# Fitting a nanobody to a bacterial UPF0235 protein

How does a binder hold a surface where greasy side chains lie among long, positively charged ones? Hydrocarbon gains from being buried, while a charge gives up its water reluctantly unless offered a polar partner. That was the problem posed by the UPF0235 protein ENP62_00540, from a bacterial candidate phylum.

Target sequence: MVRVRVRVKPGSAKNQVVRNPDGSLTVAVREPPVEGRANRAAAEMLATFFRVPKSAVRLVAGARSRQKVYDIGV

Starting nanobody: QVQLAESGGGLVQPGGSLRLSCSASGGTFIFLSMGWYRQAPGKQRELVASIINVFGDITNYADSVKGRFTISRDNVEKRVYLEMNNLKPEDTAVYYCNAIEGITEYWGQGTQVTVSS

Co-folded model of the target and the binder:
């Protein structure tokens, strides 16, 4: 299990996972910040990036914030 | 667009060693999630090892290869390696390099590893 700090960047031109200098991840998604679409896209990108099922990606903090904390069951 | 090319496969006796190499071009290499998969005849493709550049390198291995295989990456040469030691006949498969950029997966063409006496 790995705990990661994630900044979600909605409405981006490109889907991308970028490592920030402070050790957090920026998860850029093409989905807009509407009705949880960006949040669902970010969770799916994390699952793909870490090569785990979506069920192994657990949001543990920041549900209503672009600054989130996830547990990843690697 | 990311392009991947594997090398280093071959025929080896049980207990032997091989080192697979995967070169990556395109994309931004340090942001790629890299992995090795294998597919034996009649079986589904399975993840063997992965390496992700988050707070240093995070590695993960299939249980069947733990302690025998080591994944590593060279960010300057844009290569990922799979060092395979104490090889067994069960390791016989086509090995594929895989890269993930965002939600997009890229695959190499594969390299054959055959472990036989």
């Amino acid at each position: 299990m790995v705990r990661v700090r994630v900044r979600v960047k909605p409405g981006s031109a490109k889907n991308q996972v970028v490592r920030n200098p402070d050790g957090s991840l920026t998860v850029a998604v093409r989905e807009p910040p509407v009705e949880g679409r960006a949040n669902r896209a970010a969770a799916e990108m994390l699952a793909t990036f870490f090569r785990v099922p979506k069920s192994a990606v657990r949001l543990v903090a920041g549900a209503r914030s672009r600054q989130k904390v996830y547990d990843i069951g690697v | 667009q990311v392009q991947l090319a594997e090398s280093g496969g071959g025929l080896v006796q049980p207990g032997g060693s091989l080192r697979l190499s995967c070169s990556a071009s395109g994309g931004t290499f340090i942001f790629l999630s890299m992995g090795w998969y294998r597919q034996a005849p009649g079986k589904q493709r399975e993840l063997v090892a992965s390496i992700i550049n988050v707070f240093g390198d995070i590695t993960n291995y299939a249980d069947s290869v733990k302690g025998r295989f080591t994944i590593s990456r060279d960010n300057v040469e844009k290569r990922v390696y799979l060092e395979m030691n104490n090889l067994k006949p069960e390791d016989t498969a086509v090995y594929y390099c895989n890269a993930i950029e965002g939600i997009t997966e890229y695959w190499g063409q594969g390299t054959q590893v055959t472990v036989s006496s």

All structures and binding effects here came from computer modelling, not measurement. Residues are numbered sequentially along each chain, without an antibody numbering scheme.

At the start, the nanobody's CDR1 and CDR2 loops met the target's Phe49, while CDR3 reached the target's Lys14 and Met45. Every edit was made in the nanobody, and each design was compared with the baseline, the best design up to then.

## Isoleucine 100 to leucine

Changing isoleucine 100 to leucine, in CDR3, was expected to make little difference. The side chain kept touching the target's Arg51 and traded Thr48 for Phe49. Contacts elsewhere came and went, and the starting design remained the baseline.

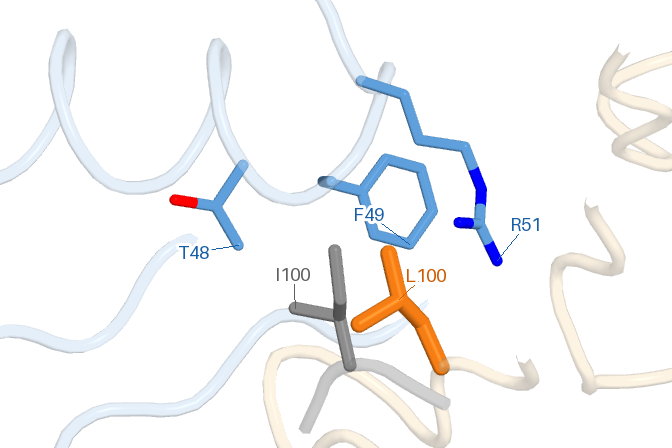
Isoleucine 100 to leucine near the target's Thr48, Phe49 and Arg51, with the old side chain gray, the new orange and target residues blue. Dashes in these pictures mark polar contacts in a single prediction; some don't hold up in repeat predictions, and the text doesn't count them.

## Serine 33 to valine

In CDR1, serine 33 to valine was expected to hurt. Serine had hydrogen-bonded to the target's Arg51 and Phe49 backbone, whereas the variant had no reliable docked arrangement. Valine's branched hydrocarbon probably could not replace that hydroxyl.

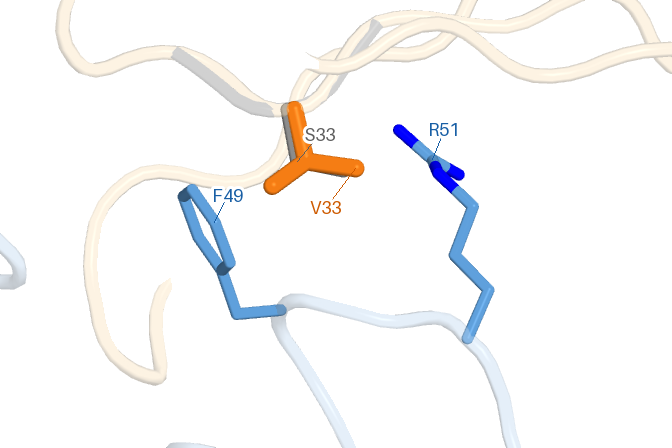
Serine 33 to valine, overlaid on the baseline pose beside the target's Phe49 and Arg51.

## Isoleucine 30 to aspartate, isoleucine 100 to leucine, glycine 102 to aspartate

Together, isoleucine 30 to aspartate, isoleucine 100 to leucine and glycine 102 to aspartate were expected to help. Position 30, in CDR1, made no lasting target contact either way. Leu100 touched the target's Thr48, Phe49 and Arg51. Where glycine had only grazed the surface, Asp102 formed a salt bridge with the target's Lys14 and rested against Gln16.

The charge pairing was a plausible contributor, though no design isolated it. All three edits entered the baseline.

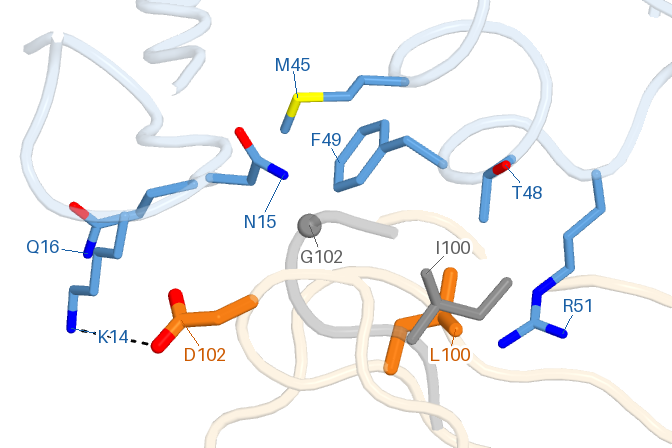
Glycine 102 to aspartate and isoleucine 100 to leucine, with the target's Lys14, Gln16, Phe49 and Arg51.

## Isoleucine 103 to arginine

Isoleucine 103 to arginine, in CDR3, was expected to hurt badly. Both side chains lay against the target's Met45, so contacts alone did not explain it. A charge may have been costly beside that nonpolar helix residue.

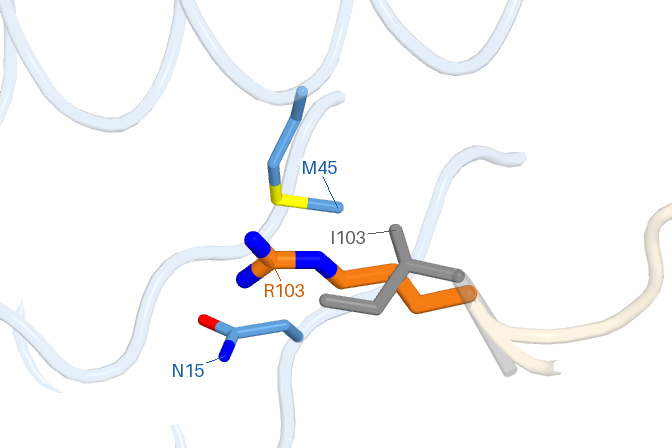
Isoleucine 103 to arginine near the target's Asn15 and Met45.

## Asparagine 53 to glycine

Trimming asparagine 53 to glycine in CDR2 was expected to hurt. The backbone hydrogen bond to the target's Arg19 survived, but the side-chain bond vanished, suggesting that the amide was useful.

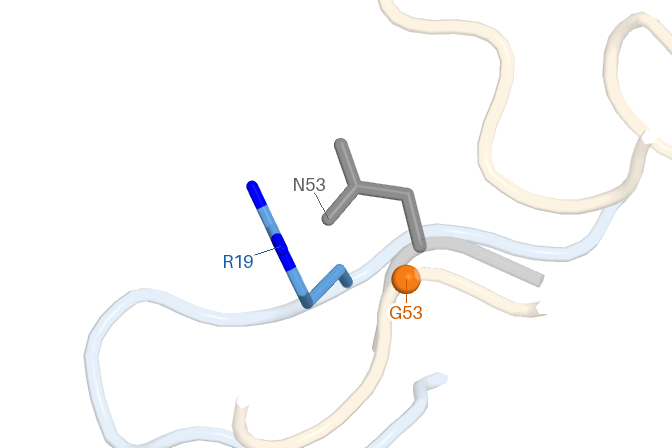
Asparagine 53 to glycine beside the target's Arg19.

## Phenylalanine 55 to asparagine

With phenylalanine 55 to asparagine, the expected harm was large. The CDR2 ring had lain against the target's Gly23, and without it no convincing complex emerged. Glycine leaves backbone exposed, which a broad ring probably covered better than a small amide.

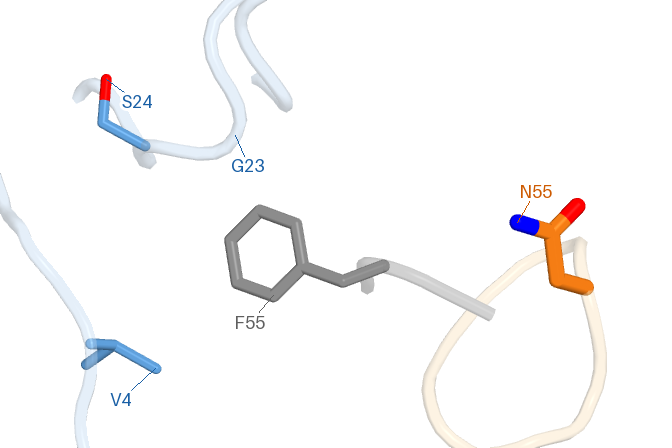
Phenylalanine 55 to asparagine, overlaid on the baseline pose near the target's Val4, Gly23 and Ser24.

## Leucine 32 to tyrosine

Leucine 32 to tyrosine, in CDR1, was expected to hurt severely. Leucine had nestled against the target's Arg19 and Phe49, but the variant's placement was uncertain. The rigid ring may have fitted that space poorly.

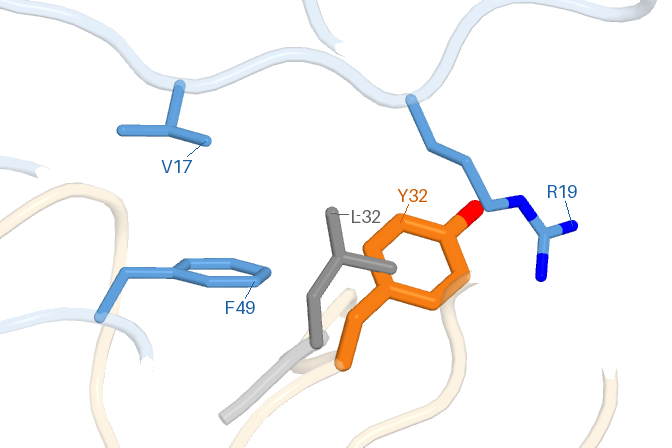
Leucine 32 to tyrosine among the target's Val17, Arg19 and Phe49.

## Isoleucine 58 to glutamine

Swapping isoleucine 58 to glutamine in CDR2 was expected to hurt greatly. Isoleucine had met the target's Val2, hydrocarbon against hydrocarbon. The variant lacked a dependable pose, perhaps because a polar amide suited that patch badly.

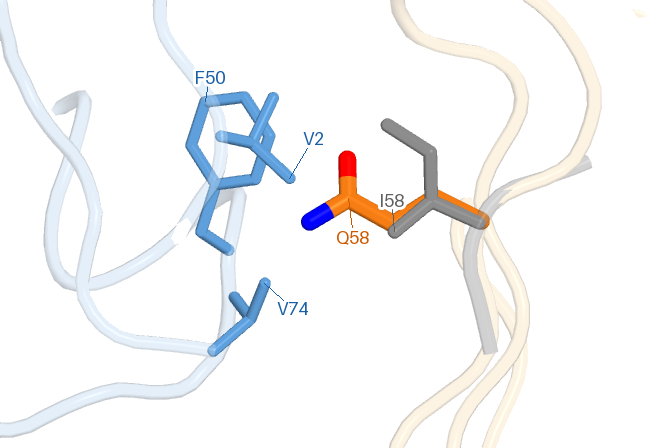
Isoleucine 58 to glutamine, overlaid on the baseline pose near the target's Val2, Phe50 and Val74.

## Leucine 32 to phenylalanine

Leucine 32 to phenylalanine was expected to hurt. The ring held neither of leucine's contacts with the target's Arg19 and Phe49, and the nanobody's Ser33 stopped packing against Phe49. Since this ring had no hydroxyl, shape seemed the difficulty it shared with tyrosine.

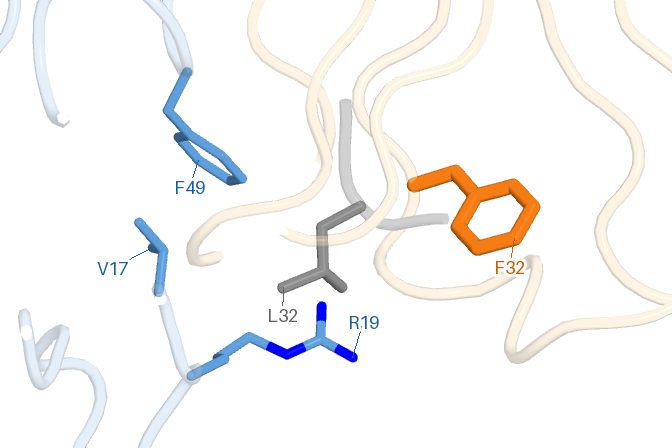
Leucine 32 to phenylalanine among the target's Val17, Arg19 and Phe49.

## Isoleucine 103 to methionine

Isoleucine 103 to methionine was expected to help, and it joined the baseline. Isoleucine had touched only the target's Met45, while methionine also reached Asn15 and Thr48. The neighboring Asp102 gained a hydrogen bond to the target's Gln16. Methionine probably offered flexible reach without arginine's charge.

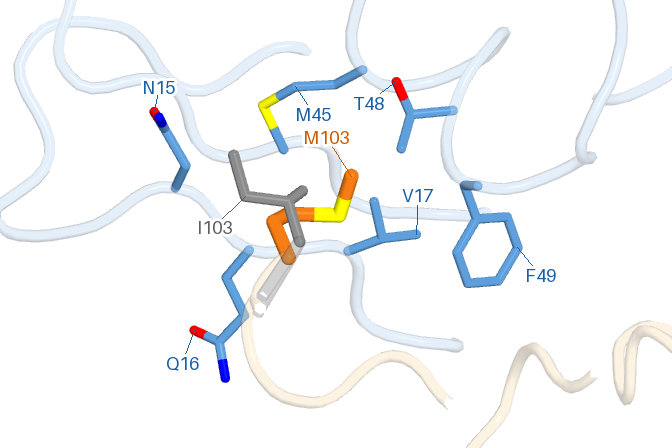
Isoleucine 103 to methionine near the target's Asn15, Met45 and Thr48.

## Alanine 99 to glycine

No real change was expected from alanine 99 to glycine, and the baseline stood. Either CDR3 residue merely brushed the target's Arg51, so the methyl group apparently contributed little.

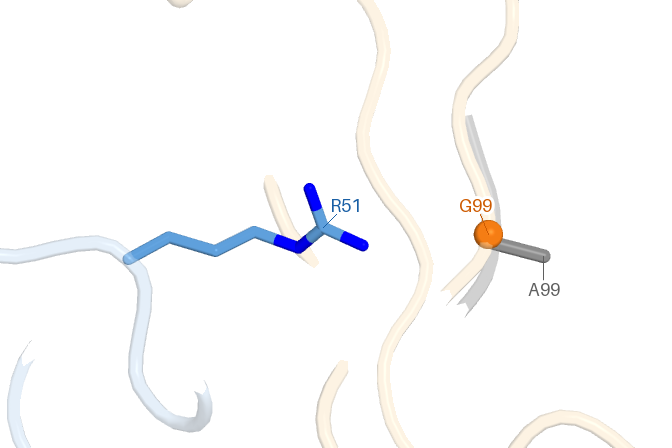
Alanine 99 to glycine beside the target's Arg51.

## Serine 33 to arginine, methionine 34 to isoleucine, isoleucine 52 to valine

Combining serine 33 to arginine, methionine 34 to isoleucine and isoleucine 52 to valine was expected to hurt badly. Met34 had hardly met the target's Arg51, and Ile52 had lain against its Phe49 and Phe50. The variant could not be placed with confidence. Replacing serine's hydroxyl with a bulky positive group beside Arg51 was a suspect, but the edits were not separated.

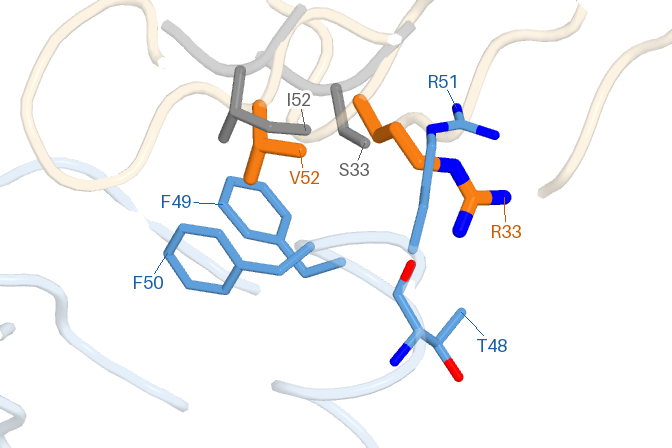
Serine 33 to arginine and isoleucine 52 to valine, overlaid on the baseline pose near the target's Phe49, Phe50 and Arg51.

## Phenylalanine 55 to arginine, aspartate 102 to asparagine, methionine 103 to isoleucine

Phenylalanine 55 to arginine, aspartate 102 to asparagine and methionine 103 to isoleucine were jointly expected to hurt a great deal. Arg55 kept the target's Gly23, lost Val4 and Ser24, and approached the like-charged Arg5. Asn102 bonded to the target's Val17 backbone but gave up the Lys14 salt bridge, and Ile103 no longer reached the target's Asn15. Any of these could have contributed.

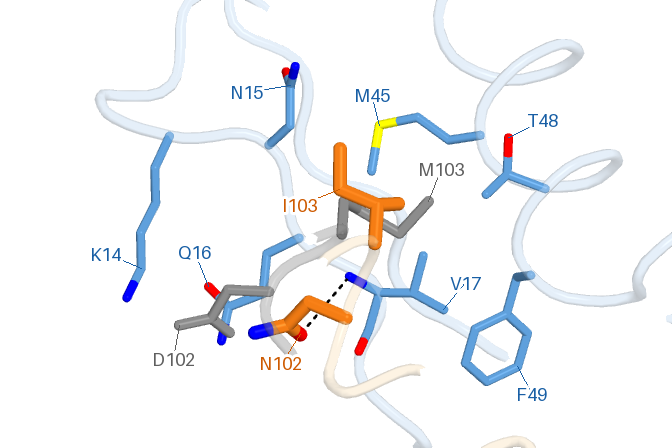
Methionine 103 to isoleucine and aspartate 102 to asparagine, with the target's Lys14, Asn15, Val17 and Met45.

## Serine 33 to alanine

Serine 33 to alanine was expected to hurt. Alanine still touched the target's Phe49 but made none of serine's hydrogen bonds. The nanobody's Tyr37 also lost its bond to the target's Arg51, though Glu105 gained a salt bridge there. Smallness alone was apparently insufficient without the hydroxyl.

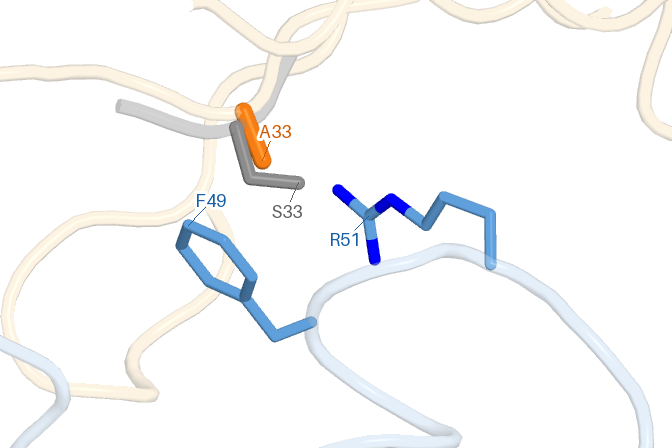
Serine 33 to alanine beside the target's Phe49 and Arg51.

## Leucine 32 to arginine

Turning leucine 32 to arginine was expected to hurt. Unlike the rings, arginine preserved the packing against the target's Arg19 and Phe49, but it brought two positive charges together. The position seemed to require both a suitable shape and no repulsion.

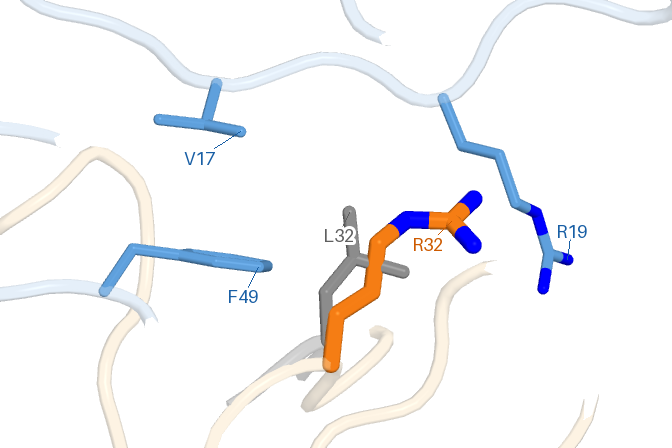
Leucine 32 to arginine among the target's Val17, Arg19 and Phe49.

## Glycine 35 to tyrosine

Glycine 35 to tyrosine, in CDR1, was expected to hurt sharply. Glycine had scarcely contacted the target's Arg51. Tyrosine pressed against it and bonded to the target's Phe49 backbone, but the nanobody's Ser33 lost its hydrogen bonds to both. The new contacts apparently displaced better ones.

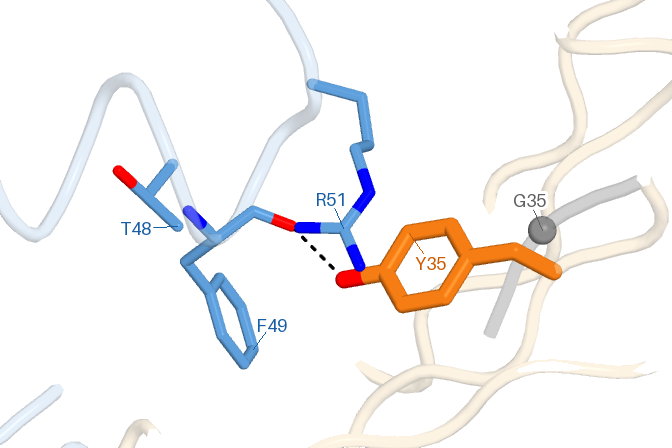
Glycine 35 to tyrosine near the target's Thr48, Phe49 and Arg51.

## Isoleucine 52 to valine

Alone, isoleucine 52 to valine was expected to help, and it was carried forward. The shorter CDR2 side chain still touched the target's Phe49 and Phe50, and the nanobody's Met103 now reached Phe49 too. Removing one carbon may have let the surfaces settle together. An unfavorable combination had earlier concealed this useful edit.

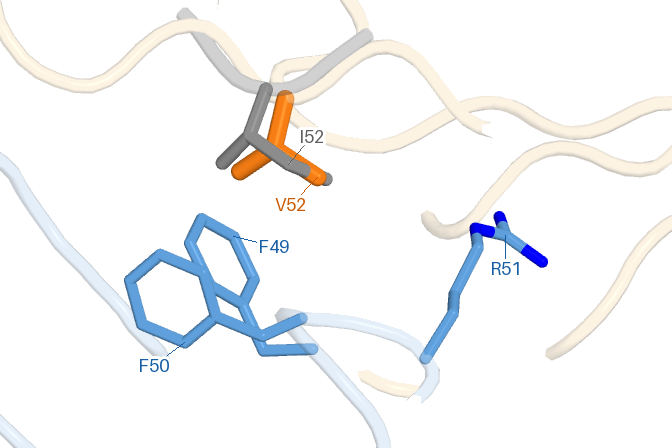
Isoleucine 52 to valine beside the target's Phe49, Phe50 and Arg51.

## Glycine 35 to glutamate, asparagine 98 to leucine, aspartate 102 to serine

The trio of glycine 35 to glutamate, asparagine 98 to leucine and aspartate 102 to serine was expected to hurt heavily. No trustworthy pose remained. The edits removed side chains that had bonded to the target's Arg51, from position 98, and to Lys14 and Gln16, from position 102. Glutamate may also have crowded Arg51, but the blame could not be divided.

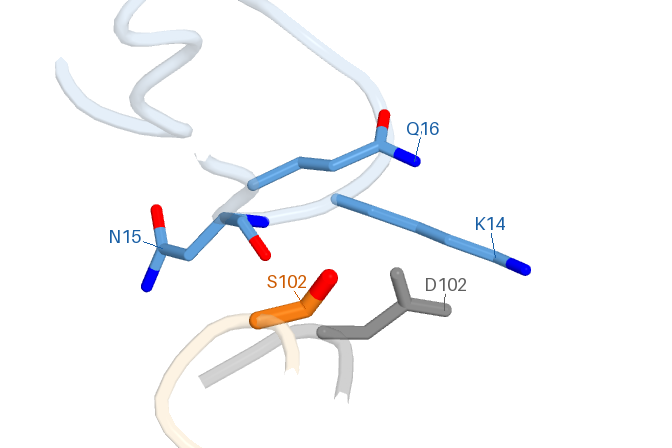
Aspartate 102 to serine, overlaid on the baseline pose near the target's Lys14, Asn15 and Gln16.

## What this target wants from a binder

The best design carried Asp30, Val52, Leu100, Asp102 and Met103. It was predicted to bind far better than the start, with a confidently modelled interface.

Final nanobody: QVQLAESGGGLVQPGGSLRLSCSASGGTFDFLSMGWYRQAPGKQRELVASIVNVFGDITNYADSVKGRFTISRDNVEKRVYLEMNNLKPEDTAVYYCNALEDMTEYWGQGTQVTVSS

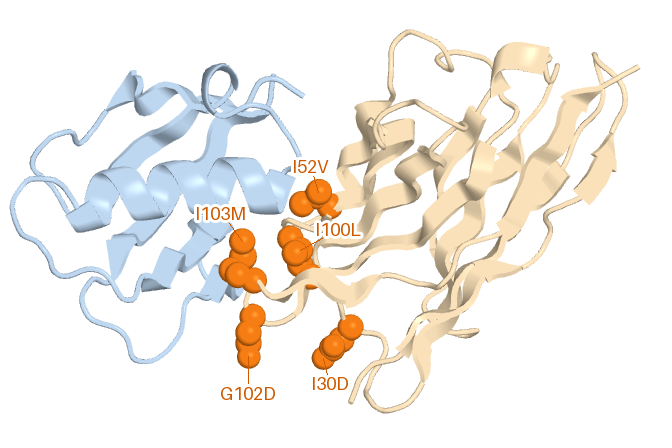
The final complex, with the target pale blue, the nanobody pale orange and side chains that differ from the start as orange spheres.

The predictions favored nonpolar cover for the target's Met45, Phe49 and Phe50, supplied by a flexible methionine at nanobody position 103, leucine at 32 and a compact valine at 52. They also favored a ring at 55 over the target's Gly23, and hydrocarbon at 58 against its Val2.

The target's charges were best met by polar partners. The nanobody's Ser33, Tyr37 and Asn98 bonded to Arg51, its Asn53 to Arg19, and its Asp102 paired with Lys14, although only positions 33 and 53 were tested singly.

The predictions argued against arginine at 32 or 103, rings at 32, bulk at 35, small or polar amides at 55 and 58, and losing the hydroxyl at 33. They favored added contacts that left the hydrogen bonds around the target's Arg51 intact.